# Substitutions in a nanobody against a Bacteroidales DUF4250 protein

The surface covered by the nanobody was a largely nonpolar patch of helices and loops on a DUF4250 domain-containing protein from Bacteroidales. It offered methionine and aromatic side chains, exposed backbone groups and a few charged residues. All structures here were computed, and every verdict on binding came from a prediction of interface quality rather than a measurement.

Target sequence: MTLFSLRSDFFNLYLNTMELPKDPMMLYSVINMKLRDNYKSLDELCKKEDVERASIEKQLATAGFEYSPEHNKFW

Starting nanobody sequence: QVQLVESGGGMVQPGGSLRLSCAASGFTGGVSRSAWVRRAPGKGPEWVSTIRYESGKTYYADSVKGRFTISRDNAKNTLYLQMNSLKPEDTALYYCARITPYYDGDRDDNMIYWGQGTQVTVSS

The predicted pose of the binder on its target:
């Protein structure tokens, strides 16, 4: 099996947990997927998932990602 | 079509150095960010470093800060990770990731593409 299987393993590990990923790259992927599919804003996501918005933004900013309200995703 | 290929991994003694490369091909647009992520045996993924192509700004995990340097060569469409003062704890499979830019008329074009990984083993 190929490189795509390894990538899928990273993504599947974090998709199926009750906790958001601690790793910024995995968190970026999971948060943007949820914002695209399930939530209209970061505030809504944080309320429904019972997480603190500041914590999400700080963790993603460490890796250089910032939230865009206009596009409803981290950019 | 699009492809990321890591290379430069290998076995090295503690204190040694390695330079990883990630060659990109098949991408028709630009790049927003590139990153290195590693996975040690029995552990989950650990973000290592990011470079933003627009600003050139770089970011590092605390565990590698001062020892690793991310860089790029836009003419060669290649991302690098210079790893100095390597420790046994740096042993891992190292992946590069590439995030495409947002394009006009496509609000969901921020895709992450991953390479196959290159093994780095730091051992006596």
């Amino acid at each position: 099996m190929t490189l795509f299987s390894l990538r899928s393993d990273f993504f599947n590990l974090y998709l199926n947990t009750m906790e958001l990923p601690k790793d910024p790259m995995m968190l970026y992927s999971v948060i943007n997927m949820k914002l695209r599919d399930n939530y209209k804003s970061l505030d809504e996501l944080c309320k429904k998932e019972d997480v603190e918005r500041a914590s999400i933004e700080k963790q993603l900013a460490t890796a250089g990602f910032e939230y865009s309200p206009e596009h409803n995703k981290f950019w | 079509q699009v492809q990321l290929v890591e290379s430069g991994g290998g076995m090295v003694q503690p204190g040694g150095s390695l330079r990883l490369s990630c060659a990109a091909s098949g991408f028709t647009g630009g790049v927003s960010r590139s990153a290195w992520v590693r996975r040690a045996p029995g552990k989950g993924p650990e973000w290592v470093s990011t470079i933003r192509y627009e600003s050139g700004k770089t970011y590092y995990a605390d565990s590698v800060k001062g020892r690793f340097t991310i860089s790029r060569d836009n003419a060669k469409n290649t991302l690098y990770l210079q790893m100095n003062s390597l420790k046994p704890e740096d042993t891992a499979l190292y992946y590069c990731a590439r995030i495409t830019p947002y394009y006009d008329g496509d609000r969901d074009d921020n895709m992450i593409y991953w390479g196959q990984g290159t093994q780095v083993t730091v051992s006596s």

Residues were numbered sequentially along each chain, without an antibody numbering scheme. In the starting model, binder framework residues Val37, Pro45, Trp47 and Trp114 gathered around target Met25 and Met26. The binder's first two complementarity-determining loops, CDR1 and CDR2, met the target stretch from Thr62 to Phe65, while CDR3 reached target Tyr28, His71 and Trp75. Each step was compared with the parent sequence, meaning the best design up to that point.

## Step 1: N110M

Binder Asn110, in CDR3, only grazed target Tyr28. Replacing it with methionine greatly increased predicted affinity.

Met110 lay against target Trp75, and binder Asp109 gained a salt bridge to target Lys73, although some packing elsewhere was lost. A flexible, nonpolar side chain probably suited the indole ring better than a short, polar amide. This variant became the parent sequence.

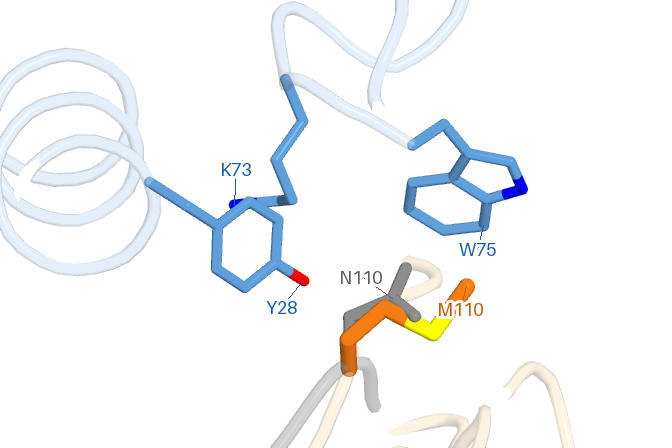
N110M beside target Tyr28, Lys73 and Trp75, with the old side chain in gray, the new one in orange and target residues in blue. In every panel, a dashed line is a polar contact in that particular model; the text goes by what most predictions agree on, which may be fewer bonds.

## Step 2: Y59S and M110F

Serine replaced binder Tyr59, which spread from CDR2 across target Thr62, Ala63 and Gly64, and phenylalanine replaced binder Met110 beside target Trp75. Predicted affinity decreased sharply.

The complex could not be modelled reliably. Serine may have removed a broad contact while phenylalanine crowded another, but their effects were not separated. The parent sequence was retained.

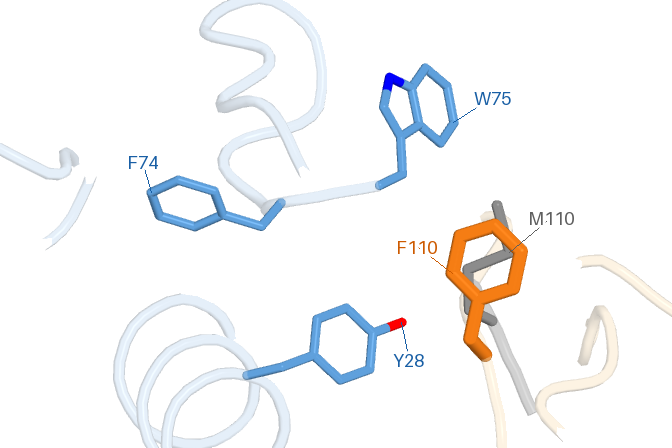
M110F with target Tyr28, Phe74 and Trp75.

## Step 3: D108S and M111I

In CDR3, Asp108 rested against target Trp75 and Met111 against target Leu3. With serine and isoleucine in their respective places, predicted affinity increased.

Ser108 kept the Trp75 contact and hydrogen-bonded to target His71, whereas Ile111 had no lasting partner. Binder Pro101 and Tyr103 also closed around Trp75, although binder Asp109 lost its bridge to target Lys73. A small, neutral residue may have let the loop settle around the indole, but neither substitution was tested alone. Both were carried forward.

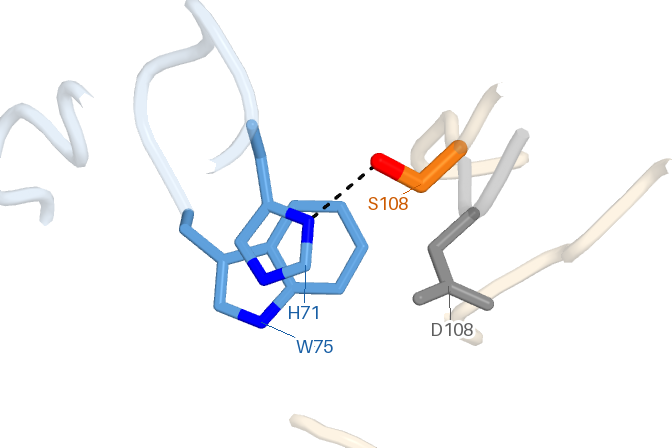
D108S with target His71 and Trp75.

## Step 4: M110F

Binder Met110, still against target Trp75, was changed to phenylalanine by itself. The result was a large decrease in predicted affinity.

No dependable binding geometry emerged. Since both side chains are hydrophobic, shape was the likely problem: a rigid ring cannot bend into a space as methionine can. This substitution might also have been enough to account for step 2. Methionine stayed.

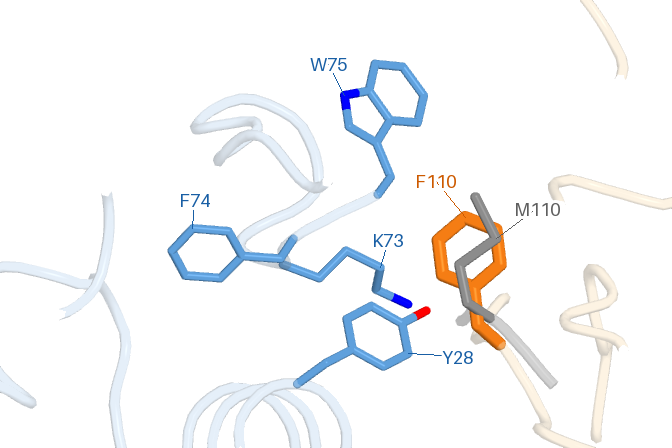
M110F among target Tyr28, Lys73, Phe74 and Trp75.

## Step 5: M110E

Glutamate was next placed at binder position 110, where methionine contacted target Trp75. Predicted affinity decreased steeply, and the substitution was dropped.

The binder's placement was too uncertain to assign contacts. Glutamate has roughly methionine's reach, so the likely cost was drawing a charged group out of water and against an aromatic surface.

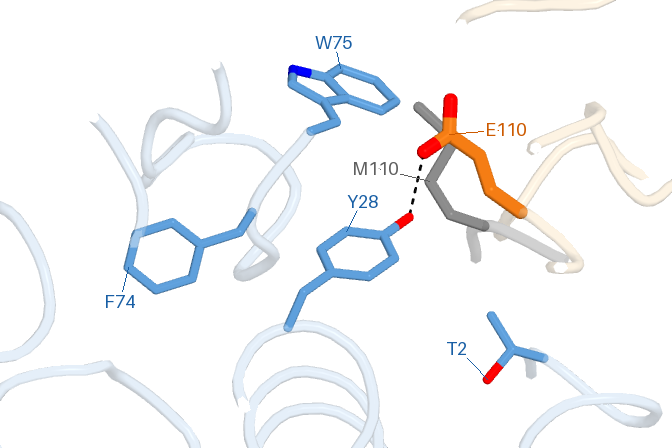
M110E among target Thr2, Tyr28, Phe74 and Trp75.

## Step 6: Y103D and D109I

Binder Tyr103 leaned on target Trp75, and binder Asp109 now formed a salt bridge with target Arg36. Changing them to aspartate and isoleucine greatly decreased predicted affinity.

The binder shifted. Asp103 held no stable contact, Ile109 merely brushed target Lys73, binder Pro101 and Ser108 left Trp75, and the hydrogen bond to target His71 disappeared. Removing a ring and a charge pair together probably unsettled CDR3. Neither substitution was kept.

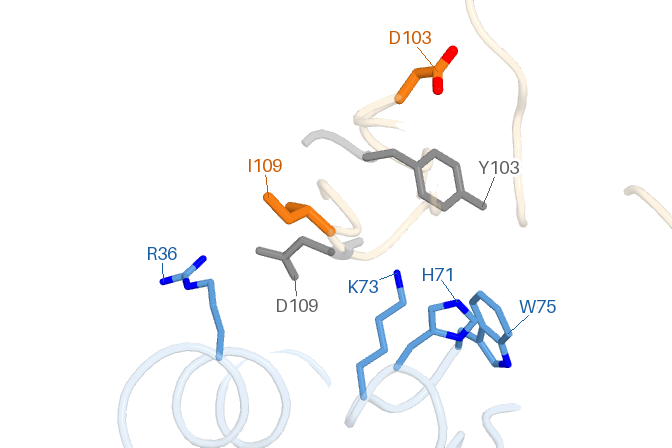
D109I and Y103D with target Arg36, His71, Lys73 and Trp75.

## Step 7: Y59D and Y103H

Two binder tyrosines were replaced: Tyr59, over target Thr62 to Gly64, by aspartate, and Tyr103, against target Trp75, by histidine. A large decrease in predicted affinity left the parent sequence in place.

There was no trustworthy model of the new contacts. Aspartate may have been a poor neighbour for the target's backbone carbonyls, although histidine could have contributed.

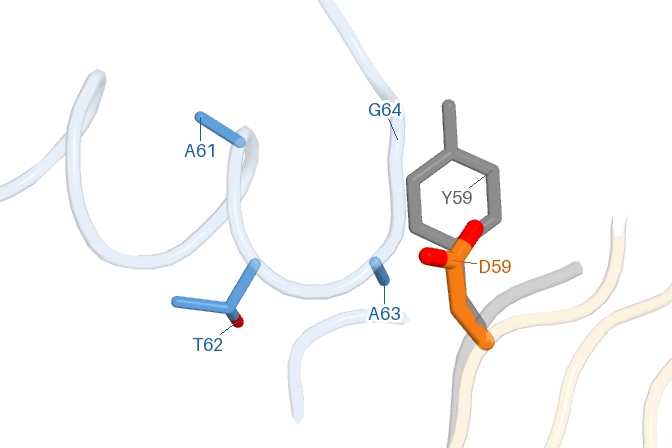
Y59D with target Ala61, Thr62, Ala63 and Gly64.

## Step 8: Y59N and P101G

Asparagine replaced binder Tyr59 over the same target stretch, while glycine replaced Pro101, a CDR3 contact with target Trp75. Predicted affinity decreased markedly.

The arrangement of the complex was unresolved. Asparagine lacks tyrosine's broad face, and glycine frees a backbone that proline restrains, so either might have been costly. Both were discarded.

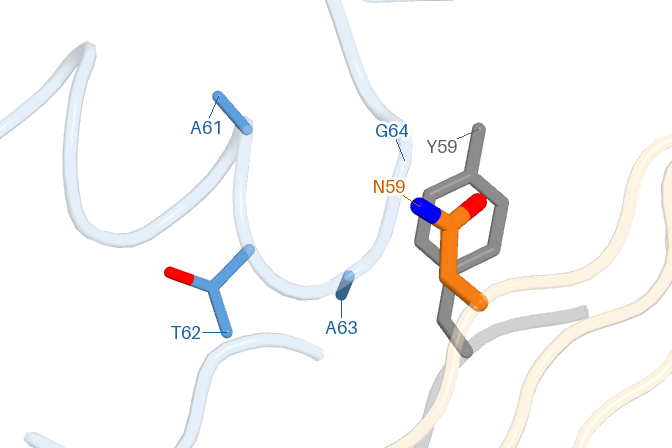
Y59N beside target Ala61 through Gly64.

## Step 9: R33S and T50V

Arg33 in CDR1 hydrogen-bonded to the backbone of target Gly64 and Trp75 and touched target Phe65. Thr50 in CDR2 hydrogen-bonded to the backbone of target Ala63. When they became serine and valine, predicted affinity decreased.

Ser33 scarcely reached Phe65, and Val50 lay against that ring with no hydroxyl to offer Ala63. Binder Arg52 moved its backbone hydrogen bond from Gly64 to Trp75. The added packing apparently did not repay the lost polar contacts, and the parent sequence stood.

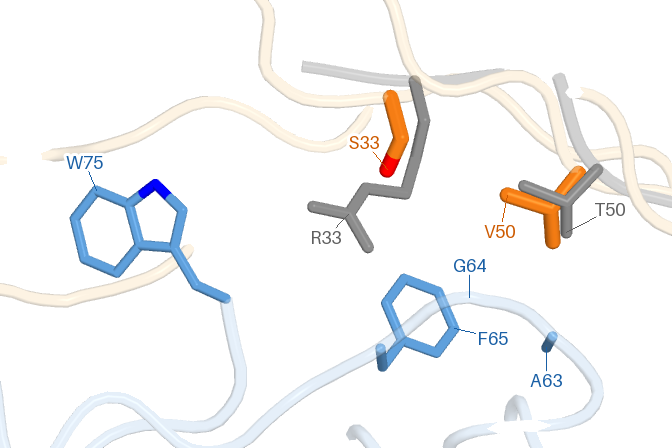
R33S and T50V with target Ala63, Gly64, Phe65 and Trp75.

## Step 10: R33A and A97L

Alanine replaced binder Arg33, the partner of target Gly64, Phe65 and Trp75. Leucine replaced Ala97, which lightly touched target Met25 from the base of CDR3. Predicted affinity increased, and both substitutions entered the parent sequence.

Direct contacts did not explain the gain, since Ala33 only skimmed Phe65 and Leu97 only skimmed Met25. Elsewhere, binder Arg52 added a hydrogen bond to the Trp75 backbone and binder Ile99 met target Tyr28. Less favorably, binder Trp114 left Met25 and binder Arg107 approached the like charge of target Arg36. The pair may have acted indirectly, by adjusting how the loops sat.

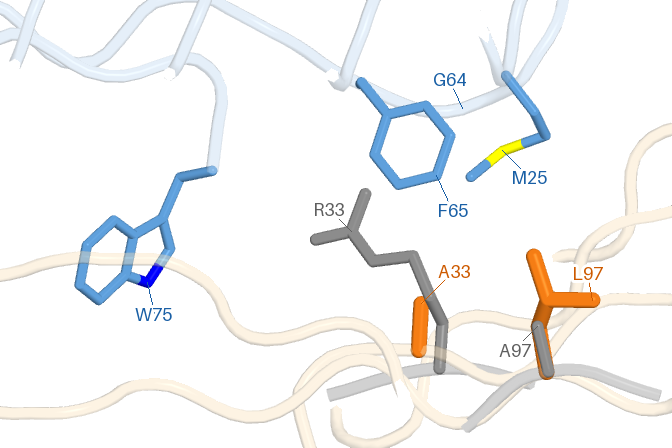
R33A and A97L with target Met25, Gly64, Phe65 and Trp75.

## Step 11: L97A and M110Q

Binder Leu97, in marginal contact with target Met25, reverted to alanine, and binder Met110, against target Trp75, became glutamine. Together they decreased predicted affinity.

Ala97 still grazed Met25, Gln110 still met Trp75, and the framework gained contacts with target Arg7 and Phe10. A polar amide was probably a poorer partner for the indole, but the reversion could also have mattered. The variant was set aside.

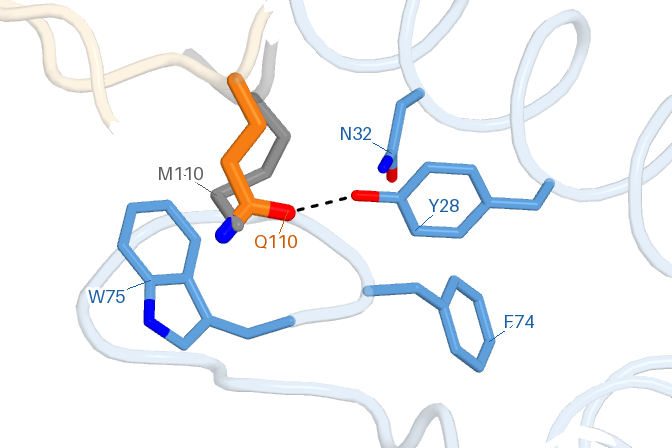
M110Q with target Tyr28, Asn32, Phe74 and Trp75.

## Step 12: Y59T and Y113L

Binder Tyr59 covered target Ala63 and Gly64, whereas Tyr113 in CDR3 had no consistent target contact. With threonine and leucine at these positions, predicted affinity decreased greatly.

The binder could not be placed with confidence. Loss of the ring at position 59 was a plausible cause, though Tyr113 might have supported the binder's own structure. Both tyrosines were retained.

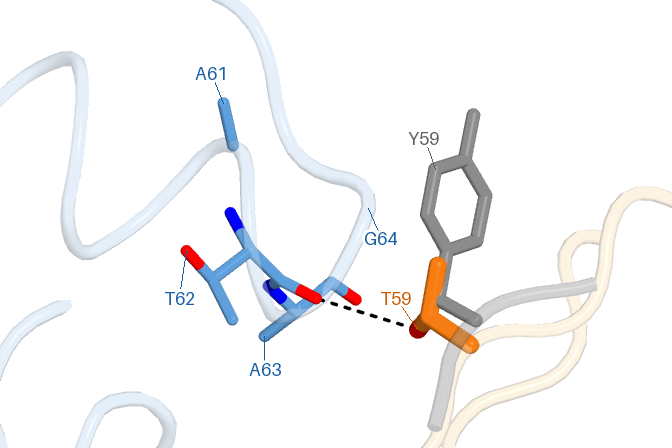
Y59T beside target Ala61 through Gly64.

## Step 13: Y103F and Y113N

Binder Tyr103, against target Trp75, lost its hydroxyl to become phenylalanine, and binder Tyr113, without a regular target partner, became asparagine. A decrease in predicted affinity followed.

In a shifted complex, Phe103 lay among target Asn32, Arg36 and Lys73, and binder Ser108 lost its hydrogen bond to target His71 and its contact with Trp75. Binder Asp109 gained a hydrogen bond to target Tyr28, apparently without making up the loss. Either substitution could have driven the rearrangement, and neither was adopted.

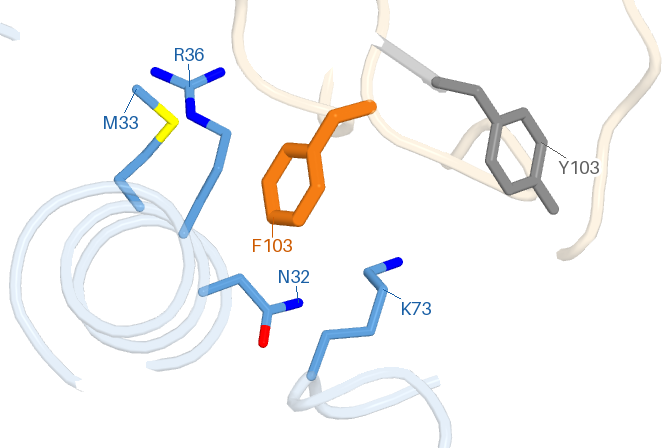
Y103F with target Asn32, Met33, Arg36 and Lys73, the old binder superimposed on the new pose.

## Step 14: Y103L and M110L

Binder Tyr103 and Met110, both touching target Trp75, were each changed to leucine. Predicted affinity was essentially unchanged, so the parent sequence remained.

Leu110 preserved the Trp75 contact, while Leu103 made no persistent contact and binder Arg107 and Asp109 eased away from target Arg36. This suggested that another aliphatic residue could serve at position 110, and that the ring at 103 was dispensable in this setting.

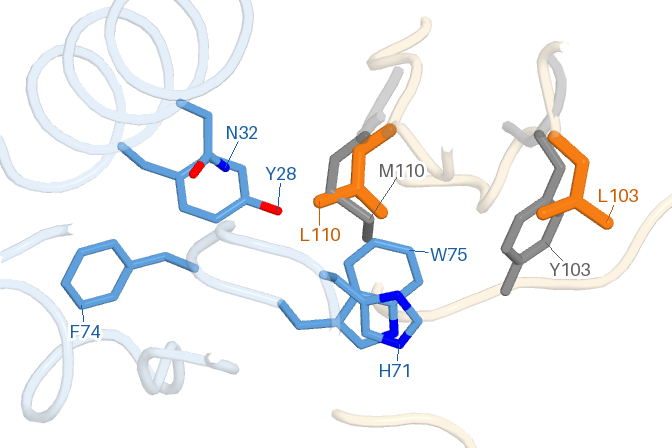
M110L and Y103L with target Tyr28, Asn32, His71, Phe74 and Trp75.

## Step 15: T50V and I112F

Valine replaced binder Thr50, which hydrogen-bonded to the backbone of target Ala63 and touched target Phe65. Phenylalanine replaced Ile112 in CDR3, which sat against target Tyr28 and Ser29. The decrease in predicted affinity was large.

Modelling gave no reliable complex. Valine could not supply the hydrogen bond, and the larger ring may have crowded the target helix, but their shares were unknown. The pair was rejected.

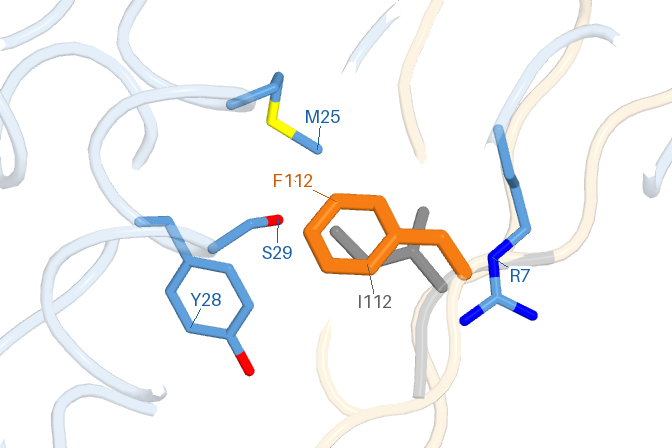
I112F with target Arg7, Met25, Tyr28 and Ser29.

## Step 16: S108Q

Binder Ser108, hydrogen-bonded to target His71 and touching target Trp75, was lengthened to glutamine. Predicted affinity stayed about level.

Gln108 contacted target His71, Lys73 and Trp75 and made a backbone hydrogen bond with Lys73. However, the His71 hydrogen bond was gone, and binder Tyr103 left Trp75. Gains and losses seemed to cancel, and serine was kept.

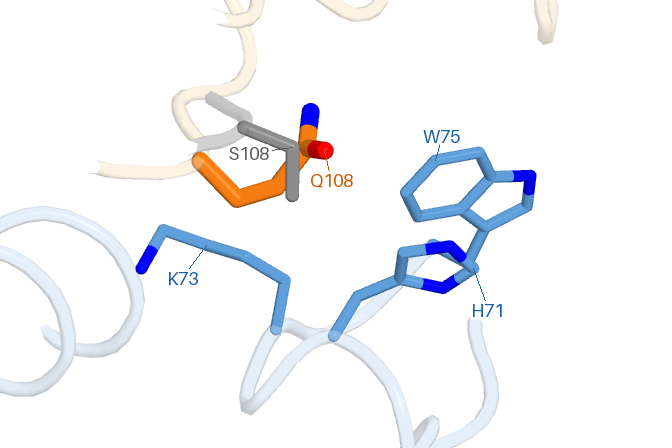
S108Q with target His71, Lys73 and Trp75.

## Step 17: R52L and D109S

Arg52 in CDR2 hydrogen-bonded to the backbone of target Gly64 and Trp75, and Asp109 in CDR3 paired with target Arg36. Substituting leucine and serine decreased predicted affinity substantially.

The new contacts could not be established. Leucine's side chain cannot donate hydrogen bonds and serine cannot form a salt bridge, so polar anchors were probably lost in both loops. Neither substitution was carried forward.

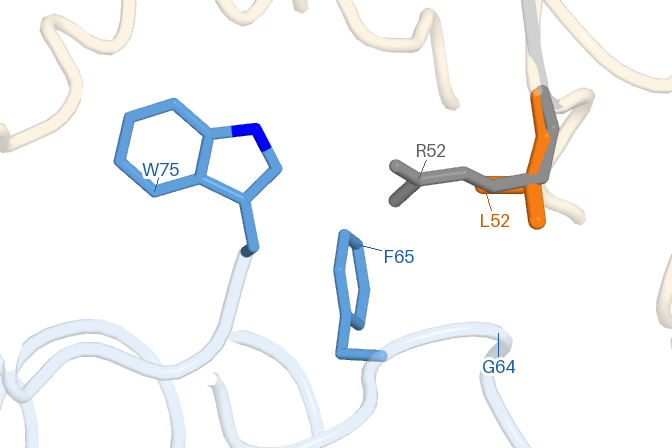
R52L with target Gly64, Phe65 and Trp75, the variant superimposed on the earlier design's pose.

## The resulting design: R33A, A97L, D108S, N110M and M111I

The best design overall was the one formed in step 10, which included the substitutions from steps 1 and 3. Its predicted affinity was far higher than that of the start, and its interface was modelled with confidence.

Final nanobody sequence: QVQLVESGGGMVQPGGSLRLSCAASGFTGGVSASAWVRRAPGKGPEWVSTIRYESGKTYYADSVKGRFTISRDNAKNTLYLQMNSLKPEDTALYYCLRITPYYDGDRSDMIIYWGQGTQVTVSS

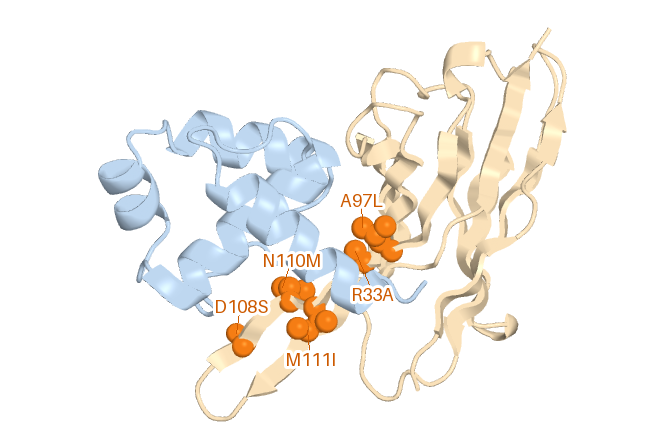
The whole final complex, with the target in pale blue, the binder in pale orange and side chains that differ from the start as orange spheres.

## What this target wanted from a binder

The predictions favored a nonpolar framework face over target Met25 and Met26, with CDR3 gathered around target Trp75. The clearest preference was at binder position 110, for a nonpolar, nonaromatic side chain: methionine or, in one paired variant, leucine. Phenylalanine and glutamate each caused a large predicted loss there. Binder position 108 accepted neutral, polar serine or glutamine, and Ala33 with Leu97 was favored as a pair.

Other preferences were less certain because they rested on paired substitutions. Along the target's Ala63 to Phe65 stretch, the predictions favored keeping the broad ring of binder Tyr59 and the hydrogen-bond donors Thr50 and Arg52. In CDR3, they favored acidic Asp109 opposite target Arg36 and aliphatic Ile112 against target Tyr28 and Ser29. The changes to avoid were a ring or a negative charge at binder position 110 and, more tentatively, a small polar residue at 59, a bulky ring at 112, or loss of the polar anchors at 50, 52 and 109.